# Side-chain chemistry of a minibinder against PyrR

How can a small helical protein grip a surface where oily side chains lie among charges of both signs? This site on the bifunctional protein PyrR mixes leucine, isoleucine and proline with arginine and aspartate. Covering nonpolar groups is generally favorable, but any charge stripped of water along the way needs a suitable partner.

The target sequence is: MGEKQILDADDIRRAMTRIAHEIVERNAGVRDVALVGVRRRGVPLALRLAAALEEIEGVRVPVGILDITLYRDDLGIRGPAPVVHATDIPFDINGRTVVLVDDVLYTGRTVRAALDALTDFGRPARIQLAVLIDRGHRELPIRADFVGKNVPTSRDERIATRLHEVDGGVDGVFIVRVSESTTE

The starting minibinder, 69 residues long, is: GGSSEEEAAKEELEKADNKLMLIAEMFGVDPSLSKAEQMEKLVELDPFYAAKRDKWKKAVERLDERAAQ

A model of the two together, with the target as the first chain:
């Protein structure tokens, strides 16, 4: 088998709960906090975090969706035009602490694209970053404020995050060798 | 006229300042540095922001020229 599971569903749940508590601690509550999930897999993670935050603090935390397909600097068009999904941030981000949520931090290029896209929507007071996995190999000096697990990988490996909301089946995080993987 | 251009330059500068300072903070740039120094540090860390830095400099230059009247 060309893949190795590194987190199961319980590991993901515990990571999300821990990150939720860290968000509360870092911000002294969540009064002015909003979450923005980066499509695709950042979105279900952001929704899970919002639910955890509401359970902890008793307050609803708004959640937005950010599609960065047109902001990526690595668009190589080898076939049909990329599919663009709608960004949906139905609340005012001005003056808020916005926590960007994504599943994997790698070179930092996704976060850079997300920063550009987000700041076109308004002027948050602060931007924080939450990721489920930090796999290293940073090309940009971007650090996540909240990390589920640090998982060093080689360059011929990638992280596959499977979340039932978007992938079906059972939640899990896997290391996959590049030459064998076509799963998202 | 000139008043419209001056208002546009001020608005452009405020937008560029706000955006770039948020990004610089994410990149770990020392917030005690002046805005100009933070901007240069950001571009040193990521040349992707060079065009935005240049736009910011032009906005500052336009306002400085007006203040010298």
């Amino acid at each position: 088998m060309g893949e190795k599971q590194i987190l199961d569903a319980d590991d993901i749940r515990r990571a999300m709960t821990r990150i939720a508590h860290e968000i509360v601690e870092r911000n002294a509550g969540v009064r002015d906090v909003a979450l923005v999930g980066v499509r695709r897999r950042g979105v279900p993670l952001a929704l899970r975090l919002a639910a955890a935050l509401e359970e902890i603090e008793g307050v609803r935390v708004p959640v937005g969706i950010l599609d960065i397909t047109l902001y990526r600097d690595d668009l190589g068009i080898r076939g049909p035009a990329p599919v663009v999904h709608a960004t949906d941030i139905p609340f005012d981000i001005n003056g808020r602490t916005v926590v960007l949520v994504d599943d994997v931090l790698y070179t930092g290029r996704t976060v850079r694209a997300a920063l550009d896209a987000l700041t076109d929507f308004g002027r948050p007071a602060r931007i924080q970053l939450a990721v489920l996995i930090d796999r290293g190999h940073r090309e940009l000096p971007i650090r996540a404020d909240f990390v589920g697990k640090n998982v060093p990988t080689s360059r011929d490996e990638r992280i596959a995050t499977r979340l039932h909301e978007v992938d079906g089946g059972v939640d899990g995080v896997f290391i996959v060798r590049v030459s064998e993987s076509t799963t998202e | 006229g000139g008043s419209s251009e001056e208002e546009a330059a001020k608005e452009e500068l405020e937008k560029a300042d706000n955006k770039l300072m948020l990004i610089a903070e994410m990149f770990g740039v020392d917030p005690s540095l002046s805005k100009a120094e933070q901007m240069e540090k950001l571009v040193e860390l990521d040349p992707f922001y060079a065009a935005k830095r240049d736009k910011w400099k032009k906005a500052v230059e336009r306002l400085d020229e007006r203040a010298a009247q």

All structures and changes in binding described here are computed predictions, not measurements. Each step edits the current lead, meaning the best binder so far. At first this is the starting design, which the modelling cannot place reliably on the target.

## Step 1: p.Phe48Trp

Q: Might the p.Phe48Trp variant be expected to bind the target more poorly?

A: No; predicted binding is similar, and the edit is not kept. A larger aromatic ring in the binder's third helix leaves its placement as uncertain as before, so there are no dependable contacts to compare.

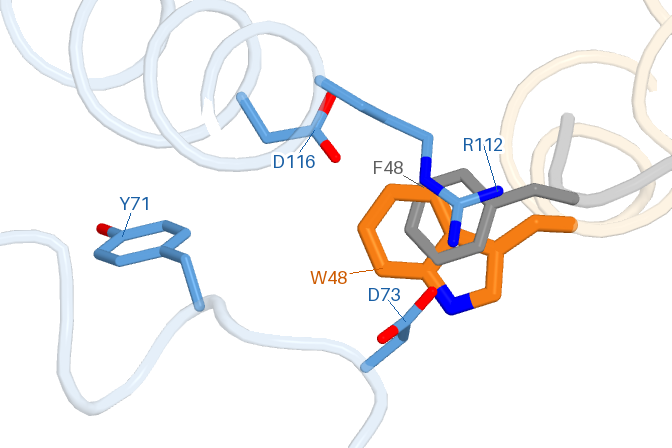
Close-up of p.Phe48Trp, with the old side chain in gray, the new one in orange, and target Tyr71, Asp73, Arg112 and Asp116 in blue. Each close-up shows one of several predicted models, with close polar atoms joined by dashes; the text follows the consensus of the predictions, so the two can differ.

## Step 2: p.Asn18Ser and p.Asp46Gly

Q: Is the variant with p.Asn18Ser and p.Asp46Gly predicted to be worse at binding than the current lead?

A: Yes, it is predicted to be worse, and both edits are dropped. One shortens a polar side chain in the binder's first helix, while the other removes a charge from a loop and makes it more flexible. Neither design docks convincingly, so contacts cannot show which edit is responsible.

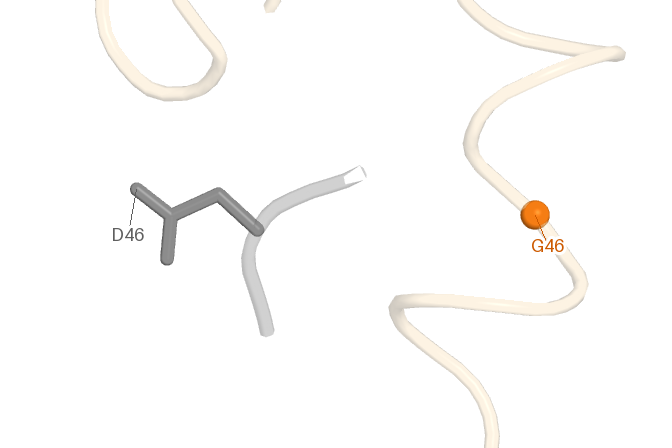
The p.Asp46Gly edit, with the old binder laid onto the new pose and no target residue near enough to draw.

## Step 3: p.Phe27Asn

Q: Any predicted binding penalty from p.Phe27Asn?

A: Yes, a penalty is predicted, so Phe27 stays in the binder's first helix. Trading an aromatic ring for a small amide may remove useful nonpolar surface, although there is no reliable complex to confirm this.

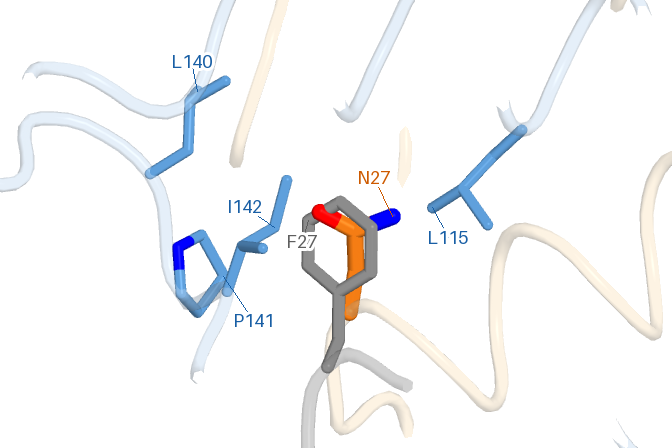
The p.Phe27Asn edit beside target Leu115, Leu140, Pro141 and Ile142.

## Step 4: p.Tyr49Asp

Q: How is the p.Tyr49Asp variant expected to bind compared with the current lead?

A: It is expected to bind more weakly and is set aside. A large aromatic side chain in the binder's third helix becomes a short acid that is generally less suited to helices. With both placements uncertain, contacts offer no explanation.

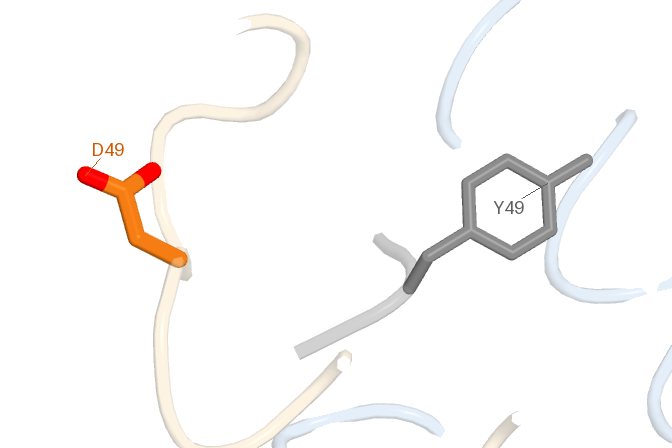
The p.Tyr49Asp edit, with the old binder superimposed on the new pose and no target residue within drawing range.

## Step 5: p.Leu45Ala

Q: Would the p.Leu45Ala variant be predicted to bind better or worse than the current lead?

A: Neither; the prediction is about the same, and the starting design remains the current lead. Trimming this leucine in the binder's second helix removes nonpolar bulk, but the binder has no well-defined position with either residue.

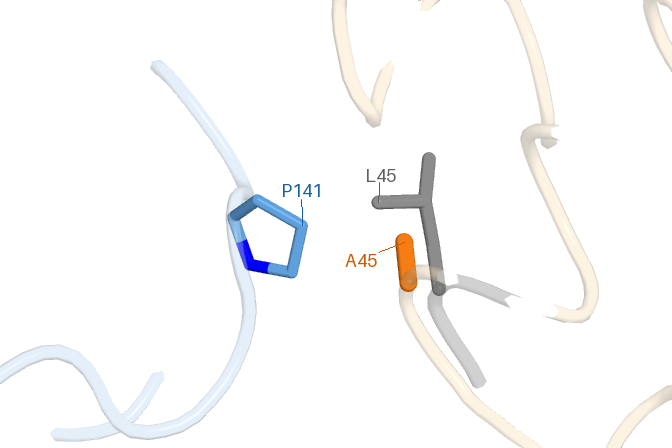
The p.Leu45Ala edit beside target Pro141.

## Step 6: p.Ile23Val and p.Phe48His

Q: Might the variant with p.Ile23Val and p.Phe48His be expected to bind more poorly?

A: No; it is expected to bind far better and becomes the current lead, carrying both edits forward. The previously uncertain binder now takes a well-defined position. Its His48, in the third helix, lies against target Arg112 and hydrogen bonds to target Asp116. Its Val23, in the first helix, only grazes target Leu115.

Histidine keeps a flat ring but adds nitrogens that can form hydrogen bonds, which plausibly suits this charged patch better than phenylalanine does. Because the edits arrive together, neither can claim the gain alone.

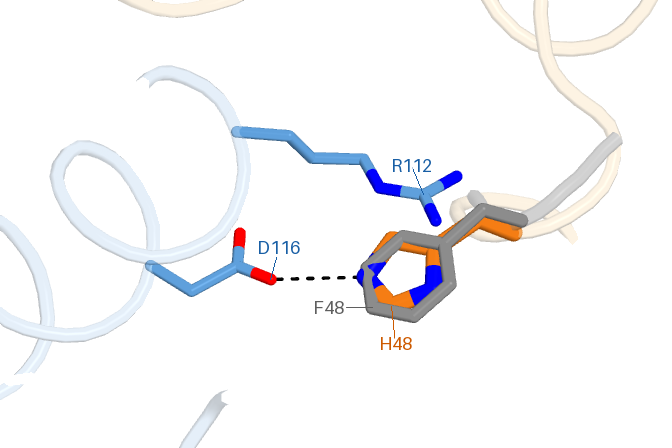
The p.Phe48His edit beside target Arg112 and Asp116.

## Step 7: p.Asp46Ala

Q: Is the p.Asp46Ala variant predicted to be worse at binding than the current lead?

A: Yes, far worse in the prediction, and the edit is rejected. In the current lead, Asp46 reaches from a binder loop to touch target Arg112 and Leu140, forming a salt bridge with the arginine. Alanine cannot make that charge pair, and the variant no longer docks reliably. The bridge may therefore help hold the binder in place.

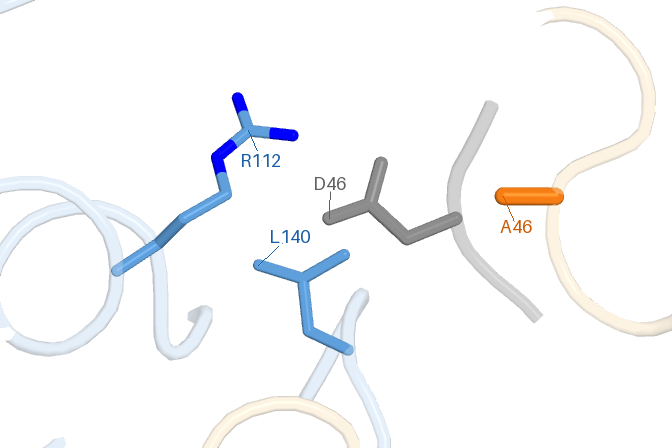
The p.Asp46Ala variant laid onto the earlier design's pose, with target Arg112 and Leu140.

## Step 8: p.Asn18Ala and p.Phe27Ile

Q: Any predicted binding penalty from p.Asn18Ala together with p.Phe27Ile?

A: Yes, a large penalty is predicted, and neither edit is kept. Binder Asn18 rests against target Arg123, while binder Phe27 covers target Leu140, Pro141 and Ile142. After the edits, the placement becomes uncertain. Isoleucine is still oily, but its branched shape may fit that patch less well than a broad ring. The loss of the asparagine could also contribute.

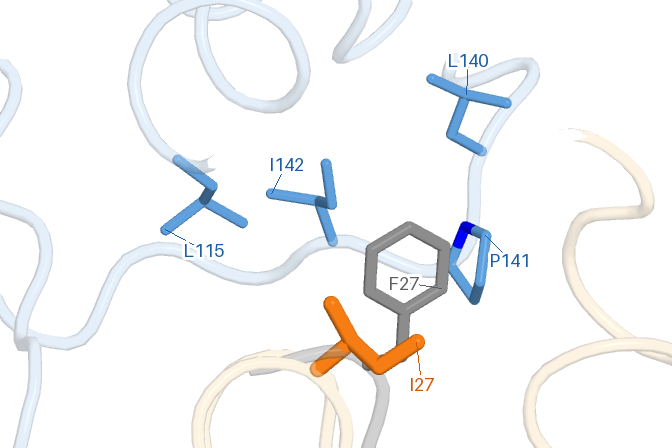
The p.Phe27Ile edit beside target Leu115, Leu140, Pro141 and Ile142.

## Step 9: p.Glu25Asp and p.Asp46Arg

Q: How is the variant with p.Glu25Asp and p.Asp46Arg expected to bind compared with the current lead?

A: It is expected to bind far more weakly and is discarded. The edits affect two salt bridges, binder Glu25 to target Arg126 and binder Asp46 to target Arg112, and no dependable complex remains. The first edit keeps the charge but shortens its reach. The second puts a positive charge opposite an arginine, which seems the likelier problem, although this step does not separate them.

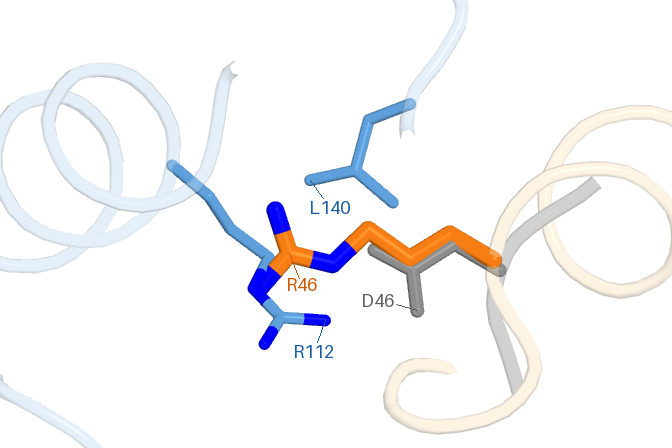
The p.Asp46Arg edit, with the variant laid onto the earlier design's pose beside target Arg112 and Leu140.

## Step 10: p.Leu22Lys

Q: Would the p.Leu22Lys variant be predicted to bind better or worse than the current lead?

A: Far worse, by prediction, so the leucine stays. From the binder's first helix, Leu22 nestles among target Thr119, Pro124, Arg126 and Ile127. With lysine there, the binder has no reliable placement. A charged tip is probably costly to bury in this space, especially beside a target arginine.

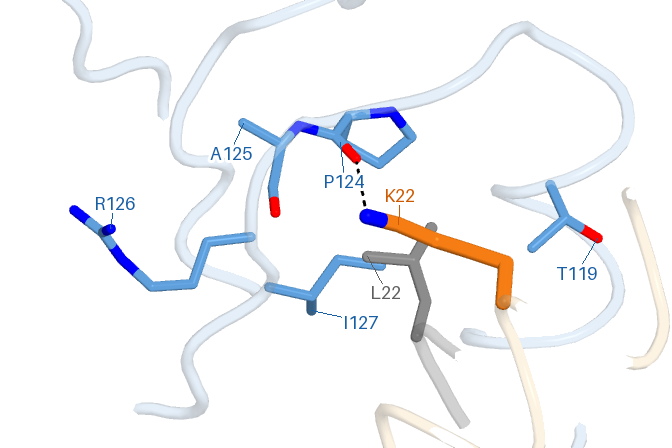
The p.Leu22Lys edit among target Thr119, Pro124, Ala125, Arg126 and Ile127.

## Step 11: p.Asp46Pro

Q: Might the p.Asp46Pro variant be expected to bind the target more poorly?

A: Yes, much poorer binding is expected, and the current lead stands. Proline constrains the binder loop and removes the acid that pairs with target Arg112, leaving the docking uncertain. Since alanine also fares badly here, the missing carboxylate is a simpler explanation than stiffness alone.

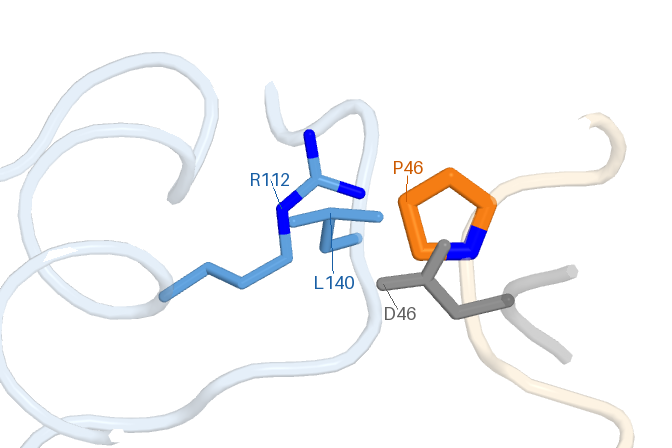
The p.Asp46Pro variant superimposed on the earlier design's pose, with target Arg112 and Leu140.

## Step 12: p.His48Glu

Q: Is the p.His48Glu variant predicted to be worse at binding than the current lead?

A: Yes, it is predicted to be far worse and is not kept. The binder gives up the ring that meets target Arg112 and hydrogen bonds to target Asp116, and its position is no longer clear. Glutamate might attract the arginine, but it would probably also repel the neighboring aspartate.

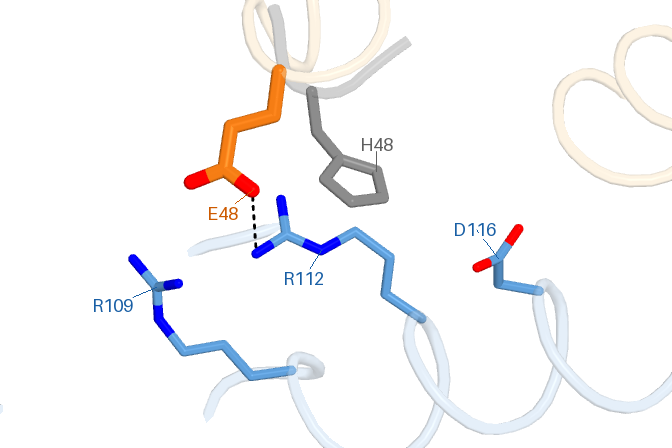
The p.His48Glu edit beside target Arg109, Arg112 and Asp116.

## Step 13: p.Asn18Glu and p.His48Asp

Q: Any predicted binding penalty from p.Asn18Glu together with p.His48Asp?

A: Yes, the computed penalty is large, and both edits are dropped. One acid replaces the binder asparagine touching target Arg123, and another replaces the histidine beside target Arg112 and Asp116. No trustworthy complex results. This agrees with the previous step's warning about acids at binder position 48, though the two edits are not tested separately.

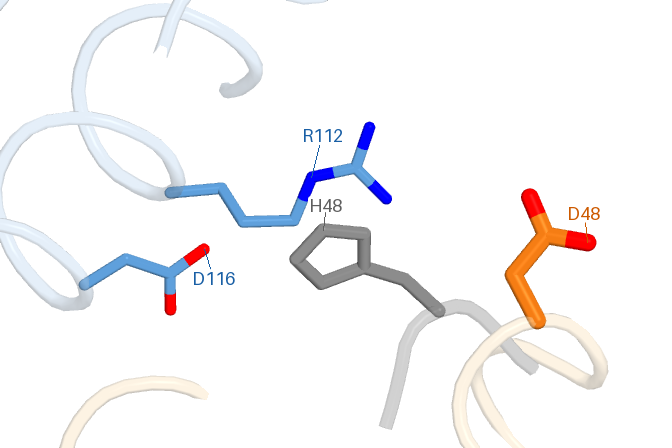
The p.His48Asp edit, with the variant laid onto the earlier design's pose beside target Arg112 and Asp116.

## Step 14: p.Lys15Gln

Q: How is the p.Lys15Gln variant expected to bind compared with the current lead?

A: It is expected to bind about as well, so the edit is not adopted. Lys15, in the binder's first helix, only brushes target Arg123, whereas glutamine settles against it. Removing a like charge and making closer contact bring no clear benefit, perhaps because this spot remains exposed to water.

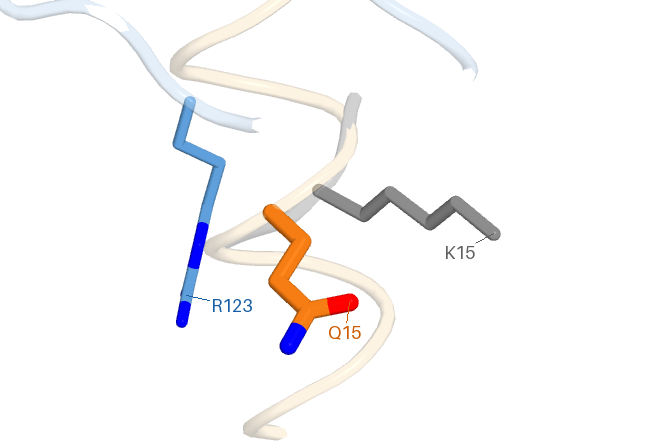
The p.Lys15Gln edit beside target Arg123.

## Step 15: p.His48Gln

Q: Would the p.His48Gln variant be predicted to bind better or worse than the current lead?

A: The prediction is far worse, so histidine stays. Its contacts with target Arg112 and Asp116 give way to an uncertain placement. Glutamine is neutral and can form hydrogen bonds, so negative charge cannot explain every loss at binder position 48. Histidine's combination of a compact ring and well-positioned nitrogens may be what matters.

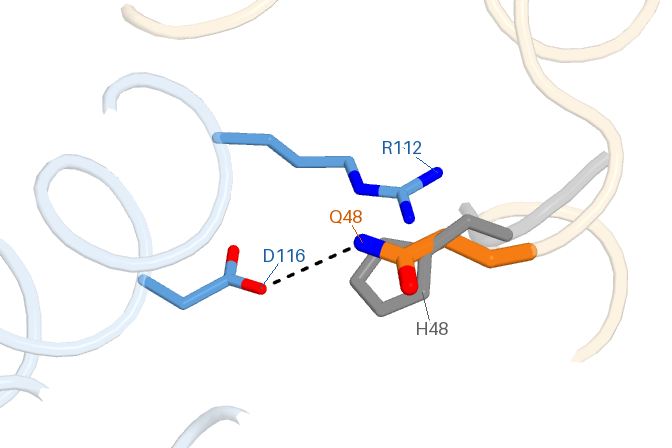
The p.His48Gln edit beside target Arg112 and Asp116.

## Step 16: p.Glu14Lys and p.Glu25Ser

Q: Might the variant with p.Glu14Lys and p.Glu25Ser be expected to bind more poorly?

A: No; similar binding is expected, and neither edit is carried forward. Binder Glu14 forms a salt bridge with target Arg123, where lysine instead brings a like charge close. Binder Glu25 pairs with target Arg126, whereas serine makes no consistent contact. The contacts alone would suggest a loss and do not explain the result. These first-helix bridges may be worth little because water competes for their charges.

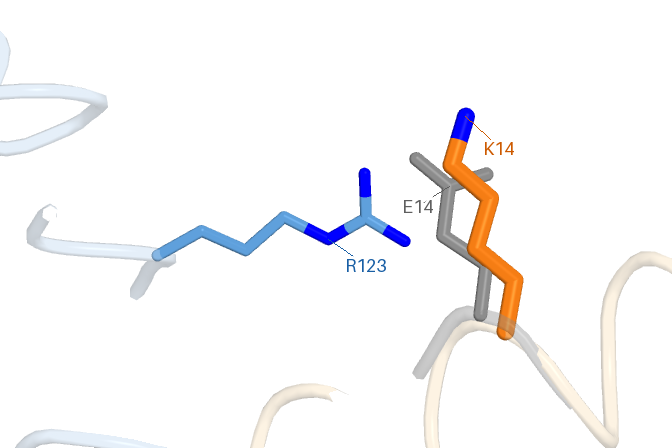
The p.Glu14Lys edit beside target Arg123.

## Step 17: p.Val23Trp

Q: Is the p.Val23Trp variant predicted to be worse at binding than the current lead?

A: No, it is predicted to be far better, and it becomes the current lead. Where binder Val23 scarcely reaches target Leu115, tryptophan lies against that leucine and hydrogen bonds to target Thr119. Its indole offers both a broad nonpolar face and an NH donor, a likely match for this pair of neighbors.

Contacts also shift elsewhere. Binder Glu11 gains a salt bridge with target Arg123, binder Met26 exchanges contact with target Gln128 for target Val111, and binder Tyr49 loses its hydrogen bond to target Asp116. Part of the gain may come from this wider adjustment.

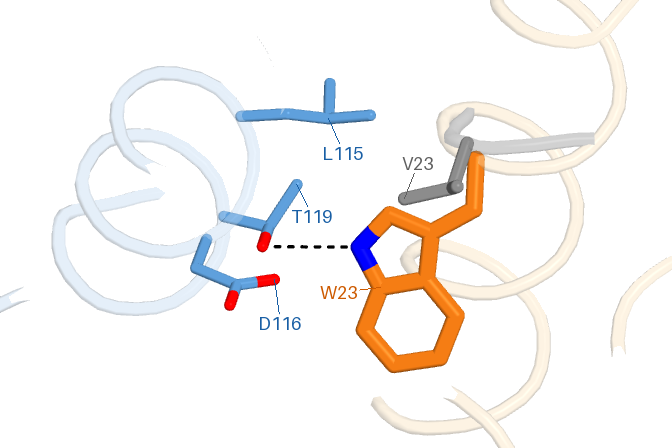
The p.Val23Trp edit beside target Leu115, Asp116 and Thr119.

## The design with p.Ile23Trp and p.Phe48His

The best design in the series differs from the start by p.Ile23Trp, reached through valine, and p.Phe48His. It is predicted to bind far better than the start, with a confidently modelled interface.

Its sequence is: GGSSEEEAAKEELEKADNKLMLWAEMFGVDPSLSKAEQMEKLVELDPHYAAKRDKWKKAVERLDERAAQ

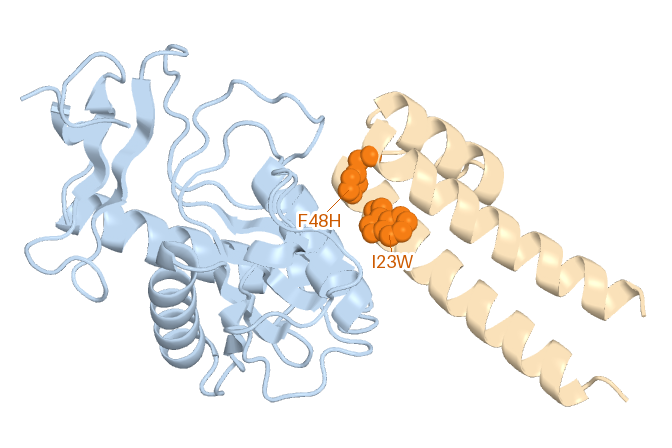
The whole final complex, with the target in pale blue, the binder in pale orange and the side chains that differ from the start as orange spheres.

## What PyrR wants from a binder

The predictions favor a largely nonpolar face on the binder's first helix. Tryptophan at position 23 spans target Leu115 and Thr119, leucine at 22 fits beside target Pro124 and Ile127, and phenylalanine at 27 covers target Leu140 through Ile142. Binder Met26 adds packing against target Val111, Leu115, Ile127 and Ile142, although no edit tests it.

Beside that face, the predictions favor specific polar partners: aspartate at binder position 46 for target Arg112, and histidine at 48 for target Arg112 and Asp116. Binder Lys19 and Lys52 form further, untested salt bridges with target Asp120 and Asp116, respectively. Binder positions 14, 15 and 25 appear more forgiving, so a modelled salt bridge is not always an important one.

The predictions argue against putting lysine at binder position 22, removing the acid at 46, or replacing the histidine at 48 with an acid or glutamine. With less certainty, they also favor keeping the aromatic rings at binder positions 27 and 49.